# Design review: a minibinder against a bacterial sulfite oxidase-like oxidoreductase

The starting design was a 66-residue minibinder that laid its third strand and its helix against a bacterial sulfite oxidase-like oxidoreductase.

Target sequence, possibly a single domain: MIPPNQNKVDDLIQLDLGYIPDISVEDYRLTINGFVDNPVILTYADIVNIGNDKVIDDFHCVTGWTKESAEWKGVLSKKIIAEVKPHKYAKHVLIASYDGYTTNVGIDFLLKDNSILAIKYGGEVLTPEHGFPVRLVIPGKYAYKSAKWVKAVTFLDKEELGYWEQRGYSNSADPFKEERYASER

Starting binder: MKMKIKITLLSKNNVKIRIILAGGTIMRYRFKKSKFEEYGRIVLKSAARMQRHLERIERRERRERQ

The two are predicted to dock like this:
């Protein structure tokens, strides 16, 4: 079902903030830290070895488009959480990207069966424009929560707002309630 | 600050749209020229909506500082 005021498109529309990181597979590192029992730094090979999961789900952008049945391959984020074991109070997650972008989400969305740390889109290795080498994809939220070029995932006991959440886009990012902008009432 | 838009045709039959919103935030889109009518309309309409929203925030913040 297409959310309110969304246009169907046949592929992802590329958006960036003026910079696309050039990261080799060999140099890629994903840091997972904060209030967790088992903090880690994962290589690209580590991610590939953790799992080979597939998610097919709609992908919704706050700018008004939806790609139906987007296919992602990688590792379900809940598998990563199972390994790092966040503390019971660490309900907030801050996600940072290699271009300096940040976004935040509640841990409950990373525990869903459809949230994935993706290395492939549509059967192909991610392009740099769409997050090579690794992208976090959270289909239940508008796409600004689905951070490209993921560098760090930090589990926190207090909410820290990310880039777009500080610049007038909603914190909830709920496509089906059409929550696009920070409340102004 | 007014929204600024620059549209550039690229050598590989691609289009680039660069938008600067109130507060200086930059959005950059790139897609095939054949998709400009469809994708361009979507992203430019969204940028206009966000610009109006940012202007409302600026007016409210000015009132709250007084």
């Amino acid at each position: 079902m297409i959310p309110p005021n969304q246009n169907k498109v046949d592929d992802l529309i590329q958006l960036d903030l003026g910079y696309i990181p050039d990261i080799s597979v060999e140099d890629y590192r994903l840091t997972i830290n904060g209030f967790v029992d088992n903090p880690v730094i994962l290589t690209y090979a580590d991610i590939v070895n953790i799992g080979n999961d597939k998610v097919i789900d709609d992908f919704h952008c706050v700018t008004g488009w939806t790609k139906e049945s987007a296919e992602w391959k990688g590792v379900l984020s809940k598998k990563i959480i199972a390994e790092v074991k966040p503390h019971k109070y660490a309900k907030h997650v801050l996600i940072a990207s290699y271009d300096g972008y940040t976004t935040n989400v509640g841990i409950d969305f990373l525990l869903k069966d459809n949230s994935i740390l993706a290395i492939k889109y549509g059967g192909e290795v991610l392009t740099p424009e769409h997050g090579f080498p690794v992208r976090l994809v959270i289909p239940g939220k508008y796409a600004y929560k689905s951070a490209k070029w993921v560098k760090a995932v930090t589990f926190l006991d207090k909410e820290e707002l990310g880039y777009w959440e500080q610049r007038g886009y909603s914190n909830s990012a709920d496509p089906f309630k059409e929550e696009r902008y920070a409340s102004e009432r | 600050m007014k929204m600024k838009i620059k549209i550039t045709l690229l050598s590989k039959n691609n289009v680039k749209i660069r938008i600067i919103l109130a507060g200086g935030t930059i959005m950059r889109y790139r897609f095939k020229k054949s998709k400009f009518e469809e994708y361009g309309r979507i992203v430019l309409k969204s940028a206009a909506r966000m610009q109006r929203h940012l202007e409302r925030i600026e007016r409210r913040e000015r009132r709250e500082r007084q």

On the strand, binder R28 paired backbones with target D16, while binder M27 rested against target L15, W164 and Y169. Along the helix, binder I42 met target N7, G64 and W65, and binder M50 covered target G168, Y169 and Y181. All structures and binding effects were computed, and none was tested experimentally.

Each mutant was made from the incumbent, the best design up to that point.

## 1. R60N

R60N left predicted binding about level with the incumbent. Late in the binder's helix, arginine had only grazed target E184 and R185, and asparagine made no lasting contact, so there was apparently little to lose. The swap was not kept.

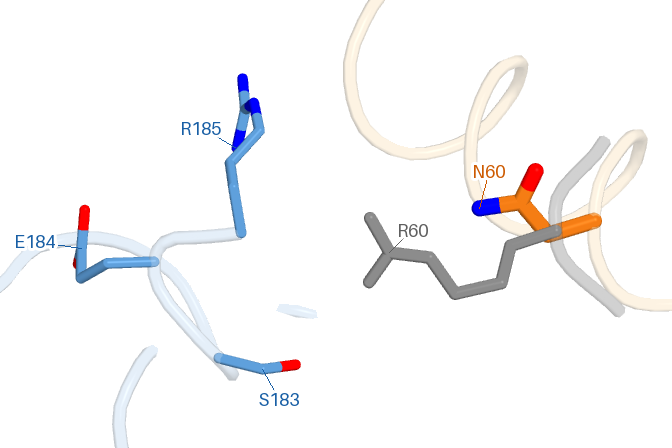
R60N near target S183, E184 and R185, with the old side chain gray, the new one orange and target residues blue. Here and below, any dashes link polar atoms that lie close in one sampled model; a bond that most other predictions lack is treated as absent in the text.

## 2. M50V

With M50V, the modelled complex seemed more loosely bound. Of the target's G168, Y169 and Y181, valine touched only Y169, which binder M27 no longer contacted. The shorter side chain probably could not span this patch, and methionine stayed.

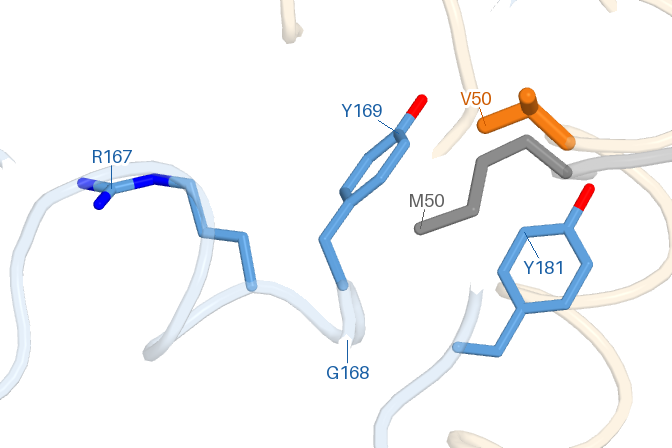
M50V beside target G168, Y169 and Y181.

## 3. E38I and M50E

Per the model, E38I with M50E probably impaired recognition severely, and both were dropped. Binder E38 had only brushed target K8 and V9, whereas M50 lay against the target's tyrosines. Burying a charge there was a plausible cause, but the mutant could not be placed reliably and neither swap was tested alone.

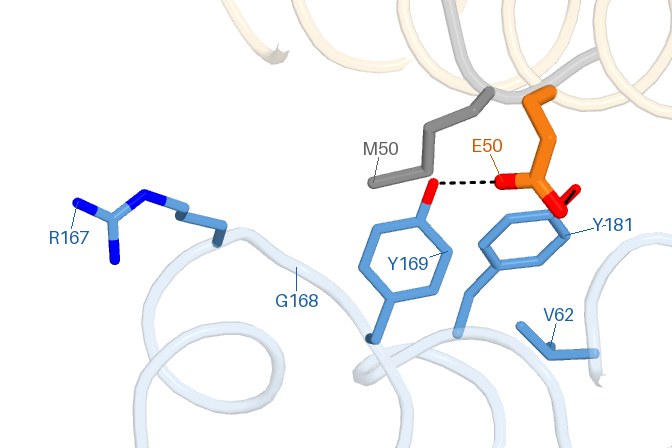
M50E near target V62, G168, Y169 and Y181.

## 4. L54E and I57V

L54E with I57V was expected to weaken binding greatly and was discarded. These binder helix positions had made only glancing contact with target R167 and E184, respectively. The mutant had no dependable placement, and the old contacts did not explain so large a loss.

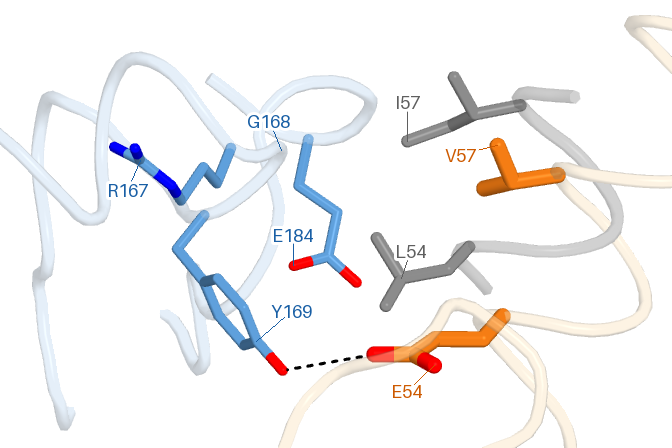
L54E and I57V near target R167, G168, Y169 and E184.

## 5. I42W

My read on I42W was a probable loss in predicted affinity, so isoleucine stayed. Tryptophan kept target N7 and W65 but lost G64, and the binder shifted: its I26 replaced R28 as the backbone partner of target D16, and its M27 left target W164 and Y169. The bulky ring may not have fitted the original arrangement.

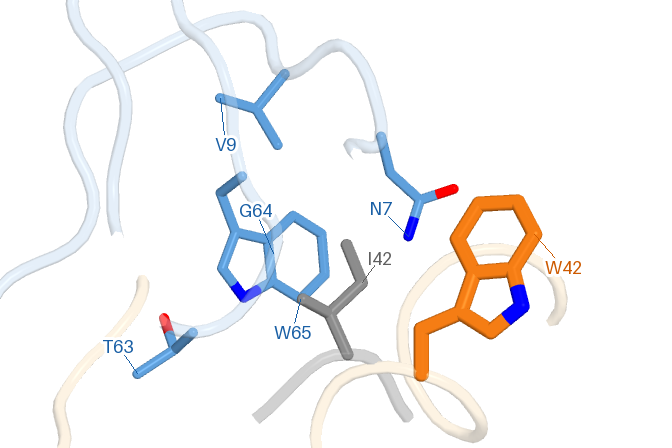
I42W beside target N7, G64 and W65.

## 6. R28E and S46Y

The binder received R28E and S46Y, and predicted binding declined. R28 had formed a salt bridge with target D16, and S46 had sat against target T63. Charge repulsion or crowding could have been responsible, but no trustworthy bound structure emerged. Neither swap was retained.

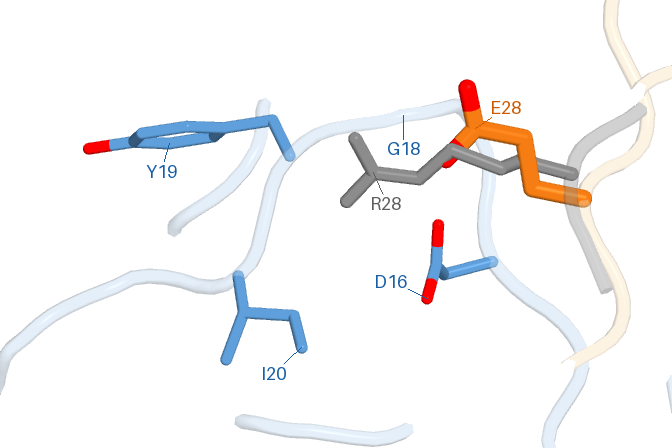
R28E near target D16, G18, Y19 and I20.

## 7. R28S and V43I

R28S with V43I brought no real predicted change from the incumbent, which stayed. Serine lost the salt bridge to target D16 but preserved the backbone pairing, and I43 only skimmed target I13 and T63. Binder Y29 and I42 gained contact with target T63, while binder M27 lost target L15 and Y169. Gains and losses may have cancelled.

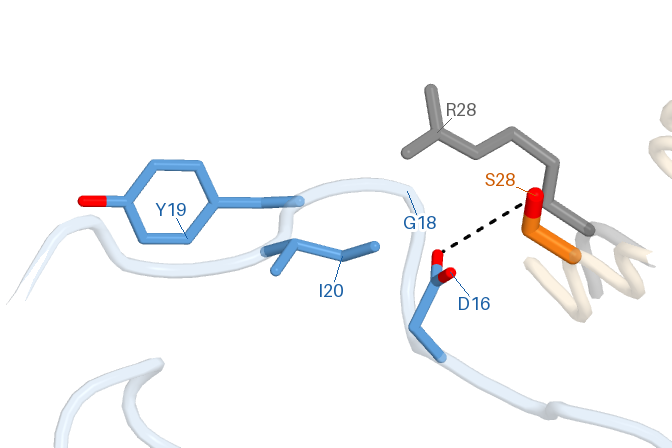
R28S near target D16, G18, Y19 and I20.

## 8. T25S and K35R

With T25S and K35R, the computed complex seemed less tightly bound, and the pair was set aside. Serine still touched target W164, and arginine preserved the binder loop's salt bridge to target D10. Binder V43 lost its packing against target I13, but the contacts offered little other explanation.

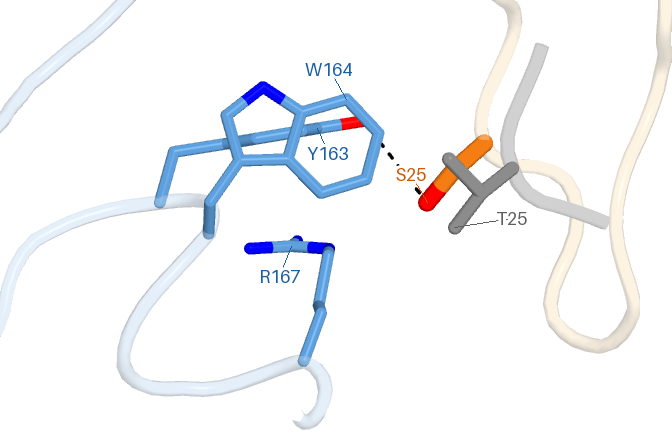
T25S beside target Y163, W164 and R167.

## 9. F31Y and I42H

According to the model, F31Y with I42H probably harmed recognition badly, and neither was kept. Binder F31 had lightly touched target I13, while I42 had nestled against target N7, G64 and W65. A polar ring may have suited that site poorly, though the mutant's placement was uncertain and either swap could have contributed.

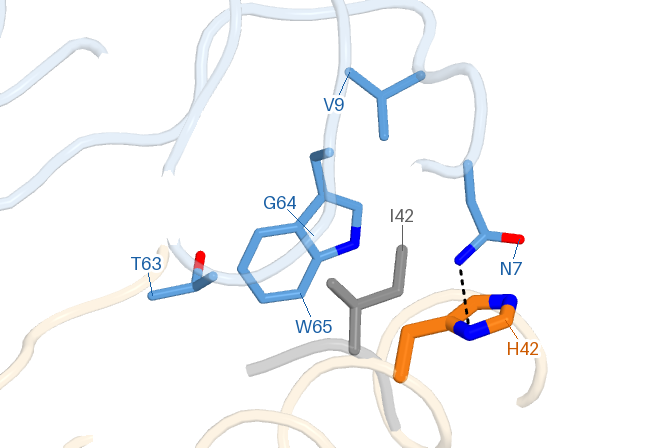
I42H beside target N7, G64 and W65.

## 10. M27W

M27W was expected to weaken binding and was not adopted. Flexible methionine had reached from the binder's strand to target L15, W164 and Y169. A rigid indole was perhaps too large for that space, although no reliable bound arrangement was available to show it.

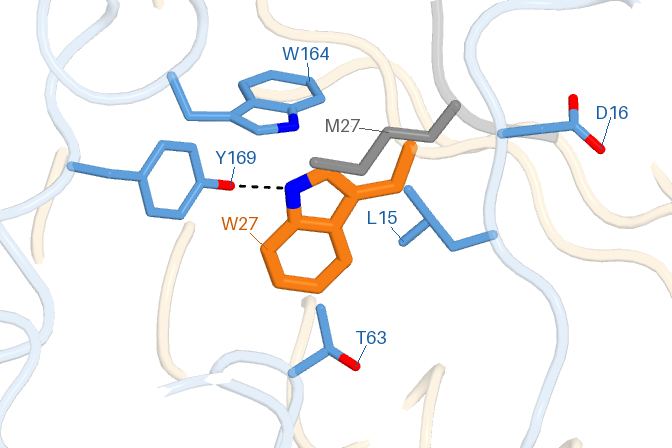
M27W among target L15, W164 and Y169.

## 11. I26Q and L54A

I read I26Q with L54A as a probable drop in computed affinity, leaving the incumbent in place. Binder I26 had grazed target D16 and L17, and binder L54 had grazed target R167. The mutant could not be positioned with confidence, and such marginal contacts left the decline unexplained.

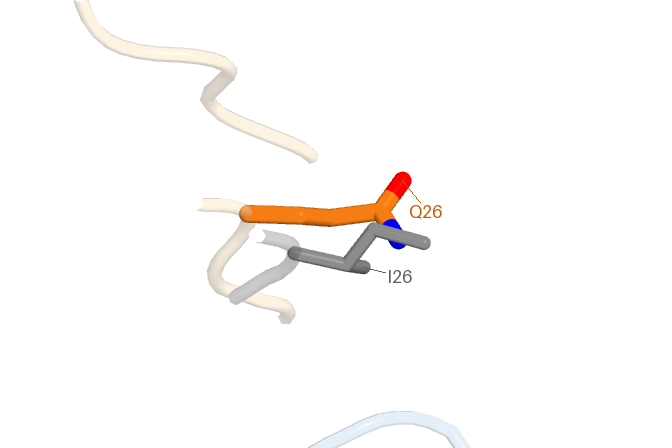
I26Q, with no target residue close enough to be drawn.

## 12. M50F

The next swap was M50F, and the outcome was a large improvement in predicted binding. Phenylalanine covered target G168, Y169 and Y181, as methionine had, but its flat ring probably fitted the glycine backbone and tyrosines better. Neighbouring binder R49 also gained a salt bridge to target E178 and packing against target Y181. This mutant became the incumbent.

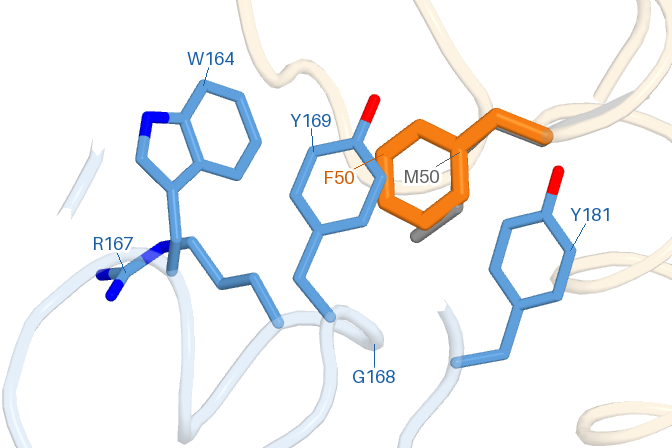
M50F beside target W164, G168, Y169 and Y181.

## 13. I42Y

I42Y was a large predicted regression from the new incumbent and was rejected. Tyrosine held target N7 but lost G64 and W65. Binder F31 also came off target I13, and binder R49 lost its bridge to target E178. As with tryptophan, a ring seemed the wrong shape here.

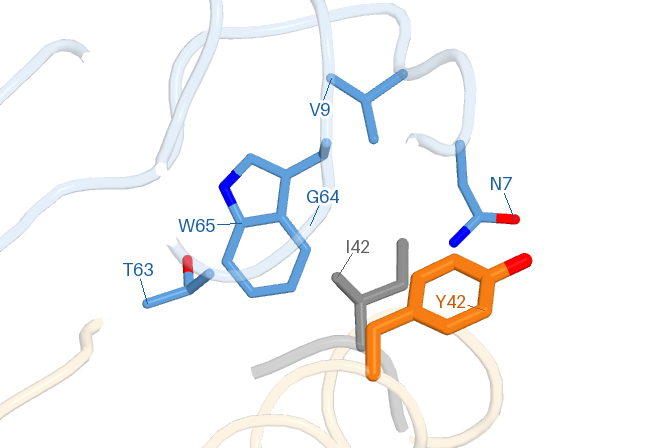
I42Y beside target N7, G64 and W65.

## 14. I42L and R49D

With I42L and R49D, the modelled complex seemed looser, and neither went forward. Leucine lost target G64 and W65 despite matching isoleucine in size. Aspartate gave up the salt bridge to target E178 and the hydrogen bond to target Y181, which it now scarcely reached. Altered branching, reversed charge or both could have mattered.

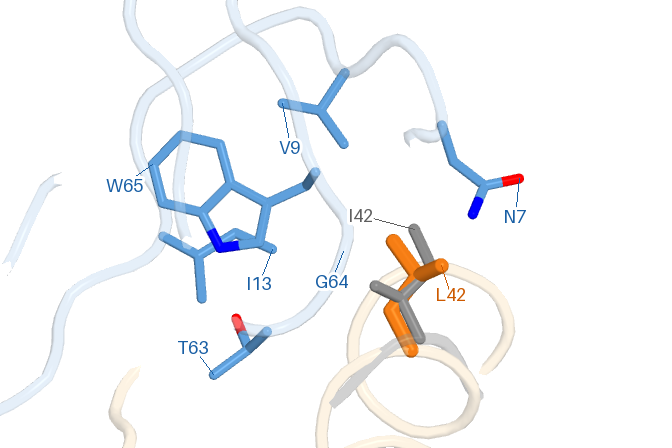
I42L near target N7, I13, G64 and W65.

## 15. N14R and R28Y

Per the model, N14R with R28Y probably enhanced recognition, and both joined the incumbent. On the binder's second strand, N14 had lacked a steady partner, whereas arginine formed a salt bridge with target E129. Y28 gave up the bridge to target D16 but kept the backbone pairing and extended its packing to target L17. The benefit could not be assigned to either swap alone.

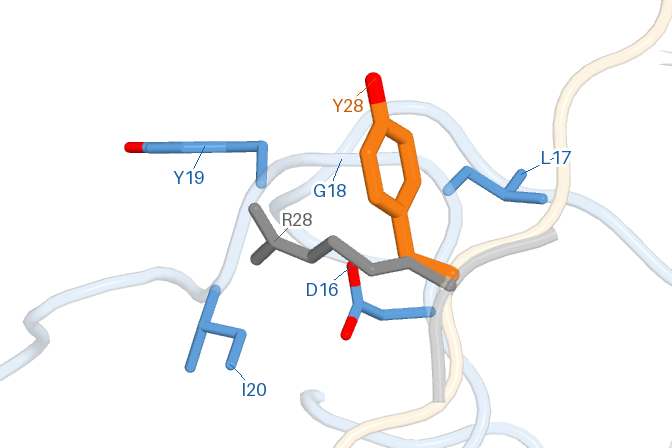
R28Y beside target D16, L17 and G18.

## 16. F50I and E64D

F50I with E64D was expected to reduce binding, so the incumbent stood. Isoleucine retained target G168, Y169 and Y181 but missed W164, which F50 reached in this incumbent. Binder S46 also lost its hydrogen bond to the backbone of target T63. Binder position 64 made no stable contact either way, making the lost ring the likelier cause.

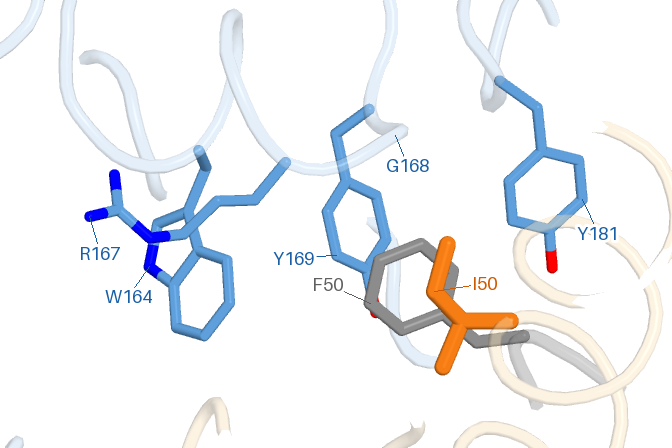
F50I beside target W164, G168, Y169 and Y181.

## 17. Y29L and H53Y

My read on Y29L with H53Y was a probable gain in predicted affinity, and both were carried forward. Leucine kept target L15 but released I13. Where H53 had packed only against target Y181, tyrosine also reached G168 and S183, hydrogen-bonding to the latter's backbone. Binder R30, Y39 and S46 gained hydrogen bonds to the target backbone at G18, D11 and V62, respectively. Tyrosine's longer reach may have helped, but its effect was not isolated.

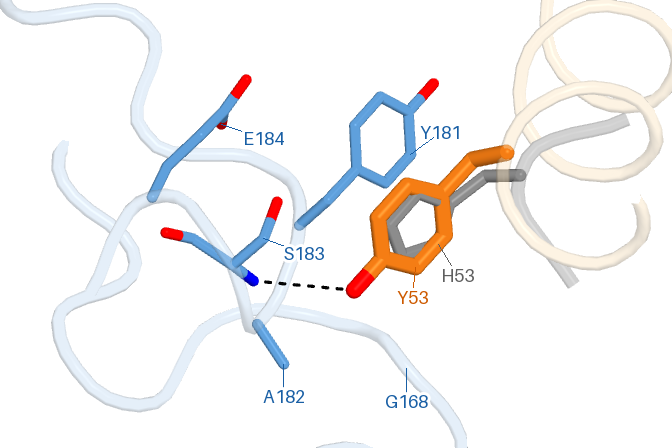
H53Y beside target G168, Y181 and S183.

## 18. R30P and F31Q

R30P and F31Q were made on the binder's third strand, and predicted binding declined sharply. Proline still touched target Q14 but lost the backbone pairing with it, the salt bridge to target D16 and the hydrogen bond to target G18. Glutamine lost phenylalanine's hold on target I13, and binder R14 parted from target E129. Proline lacks a backbone NH and plausibly disrupted the strand pairing, though F31Q may have shared the blame. Both were dropped.

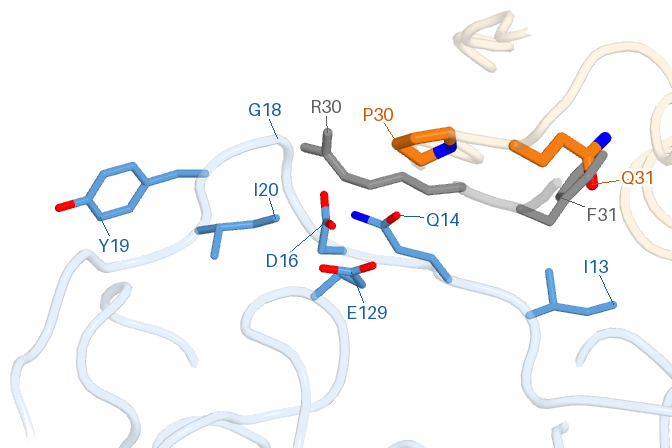
R30P and F31Q near target I13, Q14, D16, G18 and E129.

## The final design

The best design was mutant 17: MKMKIKITLLSKNRVKIRIILAGGTIMYLRFKKSKFEEYGRIVLKSAARFQRYLERIERRERRERQ

It carried N14R, R28Y, Y29L, M50F and H53Y. Its interface was modelled with confidence, and it was predicted to bind far better than the start.

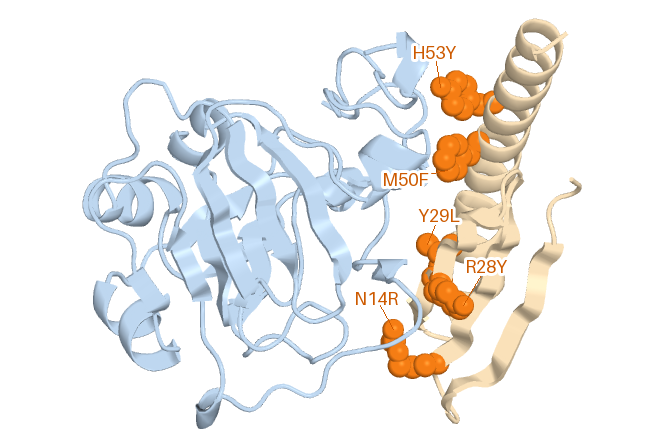
The final complex, with the target pale blue, the binder pale orange and side chains that differ from the start as orange spheres.

## What this target wants from a binder

On the binder's helix, the predictions favored aromatics facing target G168, Y169 and Y181. F50 had the clearest support, while Y53 arrived alongside L29. Beside F50, R49 supplied a positive charge for target E178. Binder position 42 did best as isoleucine, fitted against target N7, G64 and W65.

On the strand, they favored backbone pairing from binder positions 28 and 30 to target D16 and Q14, flanked by hydrophobic M27, L29 and F31 over target L15 and I13. The salt bridge from binder position 28 appeared dispensable: tyrosine served well there when combined with R14, which reached target E129.

The predictions argued against rings at binder position 42, short branched side chains at 50 and tryptophan at 27. On the weaker evidence of paired swaps, they also discouraged proline at 30 and acidic residues at 28, 49 and 50.